Q: The target is an AraC family transcriptional regulator from Actinomycetota, and the binder is a 73-residue minibinder.

Target sequence: MASTTPALDTELLRRMRLARDAMDRDWAEPLDVAAVAARAGYSRYHFVRLFHDVYGETPGRYLARRRIERAQDLLRTANLTVTEICMLVGFTSLGSFCTRFKQELGMTPTEFRRRARATDSSAIPGCFVLFWAGGFRKDR

Starting binder: SAQERVAQLMQDNFDDALRVPLMYALRRRERARTMGGEERAIADAEDRERMEEFLEEHARIQMRLFRLYLALA

Co-folded model of the target and the binder:
């Protein structure tokens, strides 16, 4: 066997993509890394390393970033409080949510909502099934 | 206008529909504090199924309101 093998191959990339798609589908649920790893054919430990090698971040950081993207859409379109949105998108601490939101967006959720609504005078609310089934998704 | 009133109904329905999965998330968090293992998993699954049925009904209502909104345009 050759002494060096490409770090990424077609099958590895396919398995990582399937895992990421599953995480995107169930983004609001608690992350079960072991279950996601097993479905991709890896131990939990090995999966976390491979996911980081392929995508540049751990599965947990990826999911947190996706949840922040969902929170942005809710801040634009829903009349729920920041606390309610925090819990809806899967964070367990408002402090963690606000810290991560500011890290990603450079402003607080309250500031983001104010600015977004100041520029959009008549947004039509989305259908919740389209929201949950991918009508809310921004990765396309 | 009639179109604006339908848009407000759509907003109210969307906001109300979002409170359902919020209440599910809060119940799931409380179950994690008070129940363990298999019992919790079964309860979470049953609660999720009821939530999903309710959300599909709200989605049907929202689609009817959206069609009315477009018809009034």

Which site does the binder cover?

A: Its first helix lies across a largely hydrophobic patch that includes target L74, A78, L80 and L88, while its second reaches target I124 and E29. All structures and outcomes here come from computational prediction, with nothing measured in an assay.

Q: Each round is compared with the parent sequence, the best design so far. Binder F14, in the first helix, rests against target T77 and A78. In the model, does F14Y tighten or loosen the complex?

A: It loosens the modelled complex. No reliable placement emerges, but the added hydroxyl may be awkward to bury.

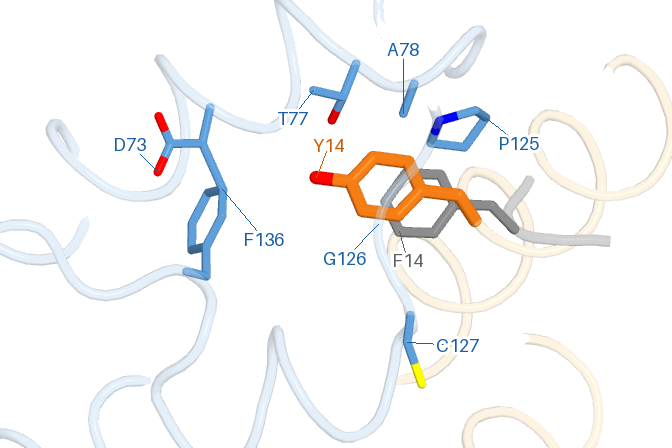
F14Y near target T77 and A78, overlaid on the parent's pose, with the old side chain gray, the new one orange and target residues blue. The close-ups each come from a single predicted structure, whose polar contacts are dashed; a bond that most other predictions lack is treated as absent in the text.

Q: Binder Q62, in the second helix, grazes target C127. Is binding worse or better with Q62H?

A: Worse, by prediction. The variant's position is uncertain, and so faint an original contact doesn't explain the loss.

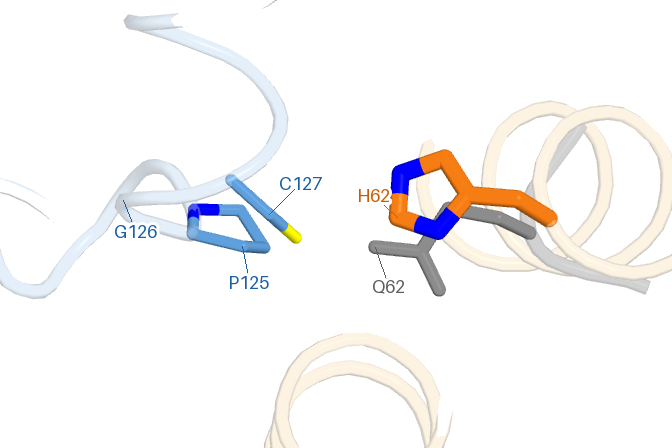
Q62H beside target P125, G126 and C127.

Q: Binder Q11, in the first helix, hydrogen-bonds to the backbone of target T77. Does Q11D weaken or strengthen binding?

A: It weakens predicted binding and leaves the arrangement unclear. Aspartate is shorter and lacks glutamine's hydrogen-bond donor, so it probably can't keep that link.

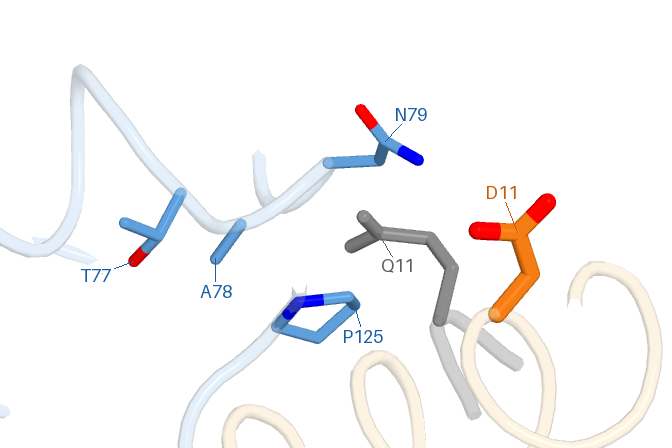
Q11D overlaid on the parent's pose, near target T77 and N79.

Q: Were the binder to carry Q62N, shortening the side chain that skims target C127, how would it fare?

A: Likely worse than the parent sequence. The model can't place it reliably, so the cause stays open.

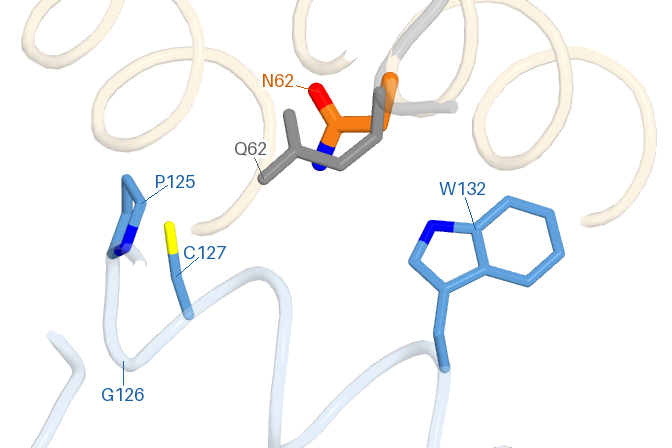
Q62N near target C127 and W132.

Q: Binder L18, in the first helix, nestles among target L74, L80 and L88. Does the L18E variant bind less well than the parent sequence?

A: Yes, less well in the prediction, with no dependable docking. Burying a charge among leucines is probably costly.

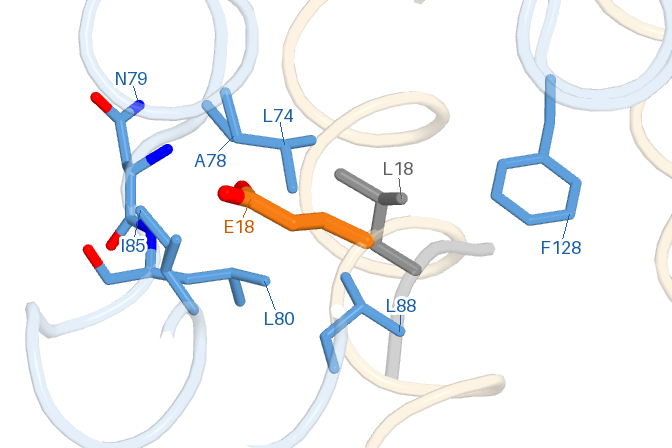
L18E overlaid on the parent's pose, among target L74, L80 and L88.

Q: Does Q11I, replacing the glutamine bonded to target T77's backbone, tighten or loosen the modelled complex?

A: It loosens it, and the computed placement is doubtful. Isoleucine's side chain can't hydrogen-bond, so, like aspartate, it may forfeit that link.

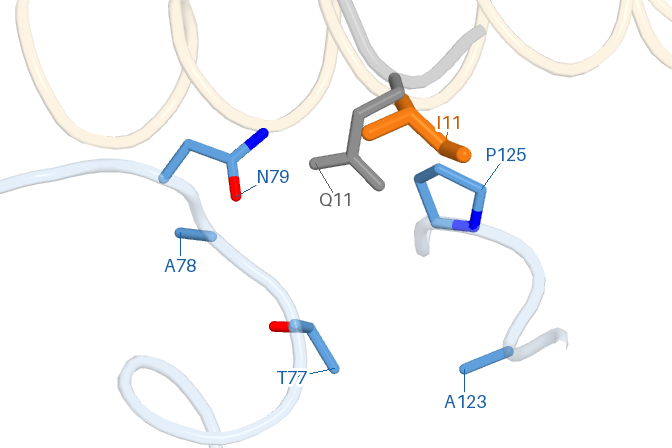
Q11I overlaid on the parent's pose, near target T77 and A78.

Q: Binder Y24, in the first helix, only brushes target E29. Is binding worse or better with Y24L?

A: Predicted binding is worse. There is no trustworthy structure, and the slight original contact offers little explanation.

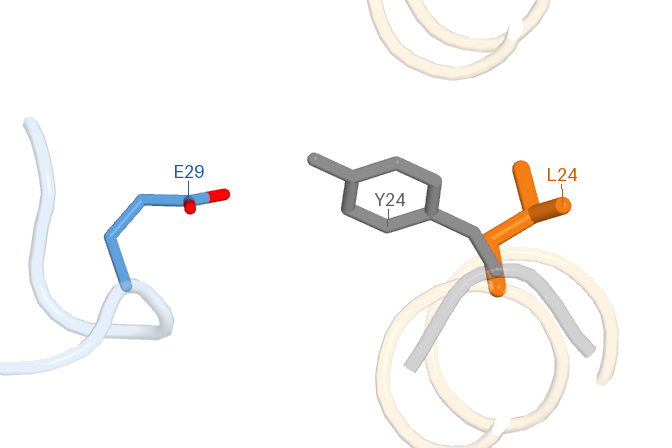
Y24L overlaid on the parent's pose, beside target E29.

Q: In the first helix, binder D15 hydrogen-bonds to target N79's backbone and side chain, while binder A25 just reaches target M87. Do D15N and A25L together weaken or strengthen binding?

A: They are predicted to weaken it, with no clear binding geometry. Losing the charge might disturb the hydrogen bonds, or leucine might crowd its neighbours; neither mutation can be blamed separately.

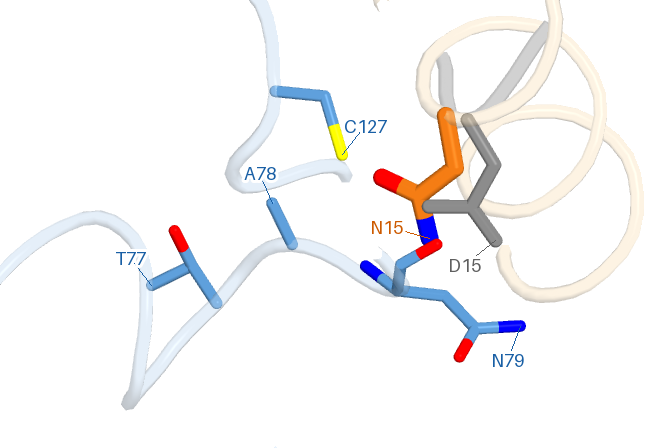
D15N near target T77, A78 and N79.

Q: Were the binder to carry F14R, replacing the ring against target T77 and A78, how would it fare?

A: Likely worse than the parent sequence. Its placement is unresolved, but a flexible, charged side chain seems a poor substitute for a nonpolar ring.

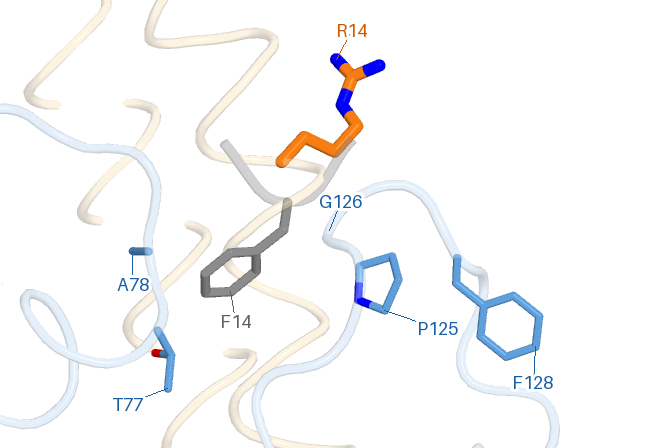
F14R near target T77, A78 and F128.

Q: Q11R and F14G together alter the binder's link to target T77's backbone and its packing against T77 and A78. Does this variant bind less well?

A: Yes, it is expected to, and it finds no convincing position. Glycine removes the ring and may destabilize the helix, while arginine may fit poorly, but their effects can't be separated.

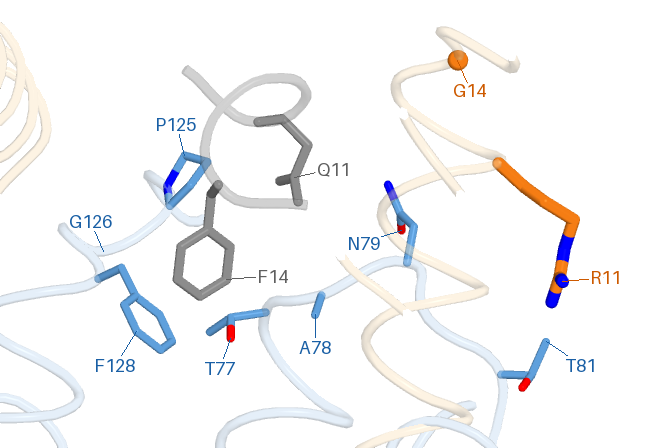
Q11R and F14G overlaid on the parent's pose, near target T77 and A78.

Q: Binder A25 makes only glancing contact with target M87. Does A25N tighten or loosen the modelled complex?

A: It tightens the modelled complex, so A25N joins the parent sequence. N25 lightly touches target M87 and L88, and elsewhere binder L55 gains packing against target F136. That packing may help; the local contacts explain little.

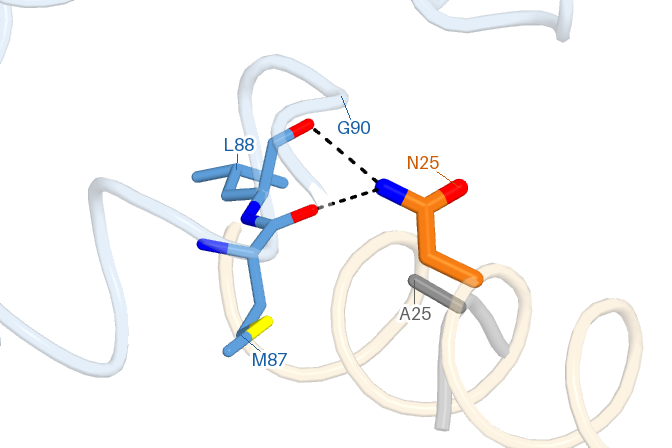
A25N beside target M87, L88 and G90.

Q: In this parent sequence, binder Q62 has no persistent target contact. Is binding worse or better with Q62H now?

A: Better, as predicted binding goes, and it is kept alongside A25N. H62 packs against target C127 and the binder shifts: its M10 moves from target P125 to I124, and its F14 picks up P125. The same mutation loses without A25N, so the ring's benefit apparently depends on that background.

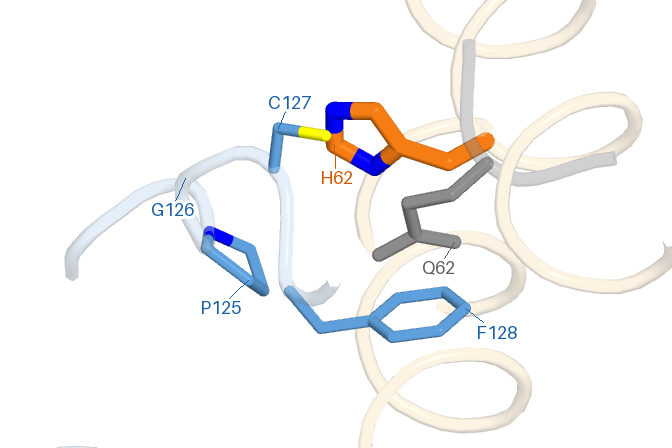
Q62H near target C127 and F128.

Q: Binder F14 now lies against target T77, A78, P125 and F128. Does F14Y weaken or strengthen binding here?

A: It greatly weakens predicted binding, leaving no credible docked arrangement. These mostly nonpolar surroundings probably accommodate a hydroxyl badly.

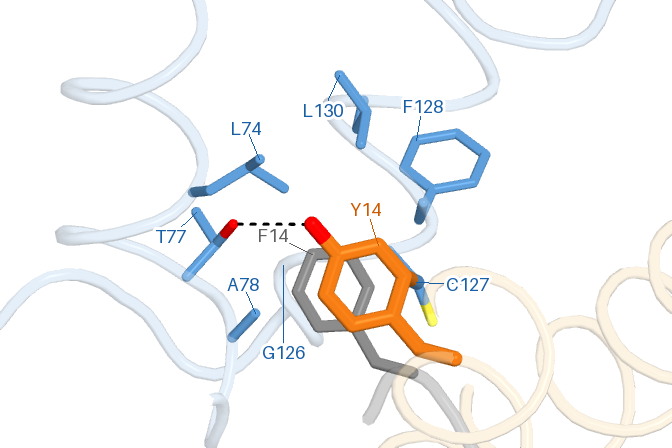
F14Y among target T77, A78 and F128.

Q: Binder E52, in the second helix, leans on target R137. Were the binder to carry E52D, how would it fare?

A: Likely worse than the parent sequence. D52 keeps no consistent target contact, suggesting that the same charge on a shorter side chain lacks the reach.

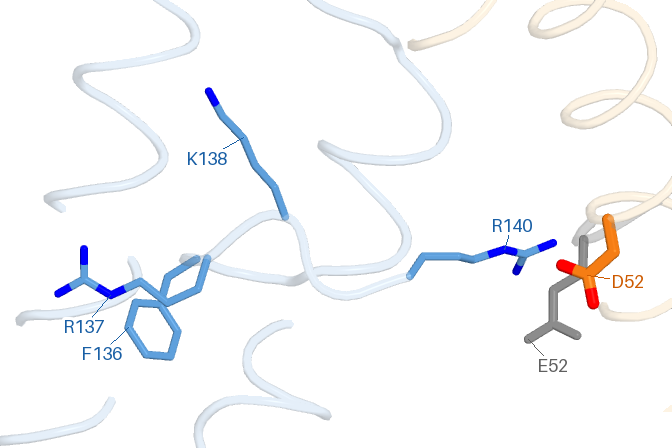
E52D near target R137 and K138.

Q: Binder R64, in the second helix, has no lasting target contact, while F14 meets target T77, A78, P125 and F128. Does a variant with F14Y and R64A bind less well than the parent sequence?

A: Yes, less well in the model. Y14 hydrogen-bonds to target T77 and packs against T77 and A78, but no longer P125 or F128, and binder R29 loses its packing on target T92. The new bond may not repay the lost packing, though both mutations could shape the result.

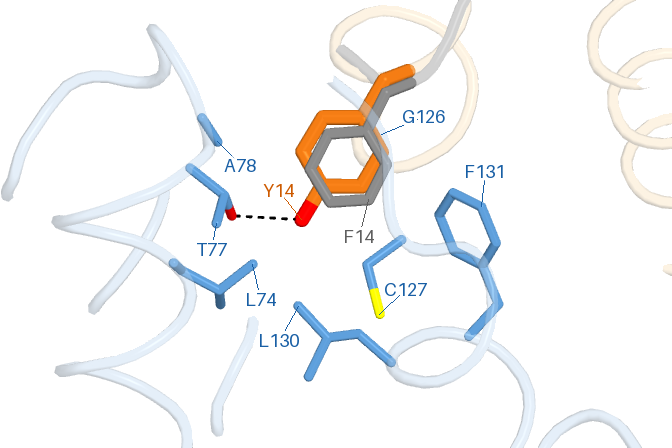
F14Y near target T77, A78 and F131.

Q: Binder P21, in the first helix, sits against target L88 and W132; binder H58, in the second, has no regular partner. Do P21Q and H58Y tighten or loosen the modelled complex?

A: They tighten it in the prediction, and both are kept. Q21 packs against target A28 and L88, while Y58 grazes target F131. The binder shifts, its M10 trading target I124 for P125 and F128, and its F14 trading those two for C127. Replacing proline may relax the helix, but neither mutation earns the credit alone.

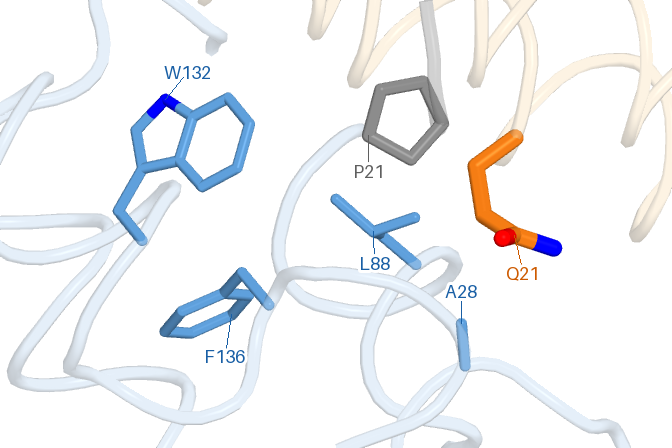
P21Q near target A28, L88 and W132.

Q: Which design is best overall?

A: The one carrying P21Q, A25N, H58Y and Q62H. It is predicted to bind far better than the start, with a confidently modelled interface.

Final binder: SAQERVAQLMQDNFDDALRVQLMYNLRRRERARTMGGEERAIADAEDRERMEEFLEEYARIHMRLFRLYLALA

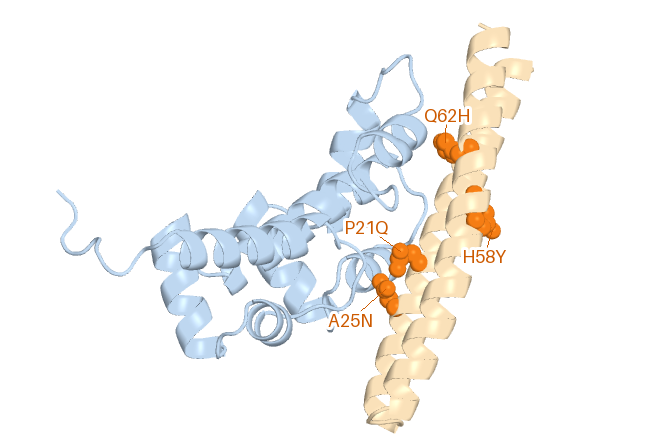
The final complex, with the target pale blue, the binder pale orange and side chains that differ from the start as orange spheres.

Q: What does this target want from a binder?

A: The predictions favor a nonpolar core: binder L18 and L22 against the patch around target L88, F14 against target A78, C127, L130 and F131, and M10, M63 and F66 around target F128. Binder H62 joins that packing, though it helps only with N25 present.

Around the core, they favor polar side chains that reach the target's backbone: binder Q11 to T77, D15 to N79 and, in the final complex, N25 to A28 and L88. Salt bridges join binder R19 to target E84, binder R28 and R48 to target E29, and binder E52 to target K138. Binder Q21 and Y58 are favored as a pair.

On the binder, the predictions argue against a charge at 18, tyrosine or arginine at 14, aspartate or isoleucine at 11, leucine at 24 and a shorter acid at 52.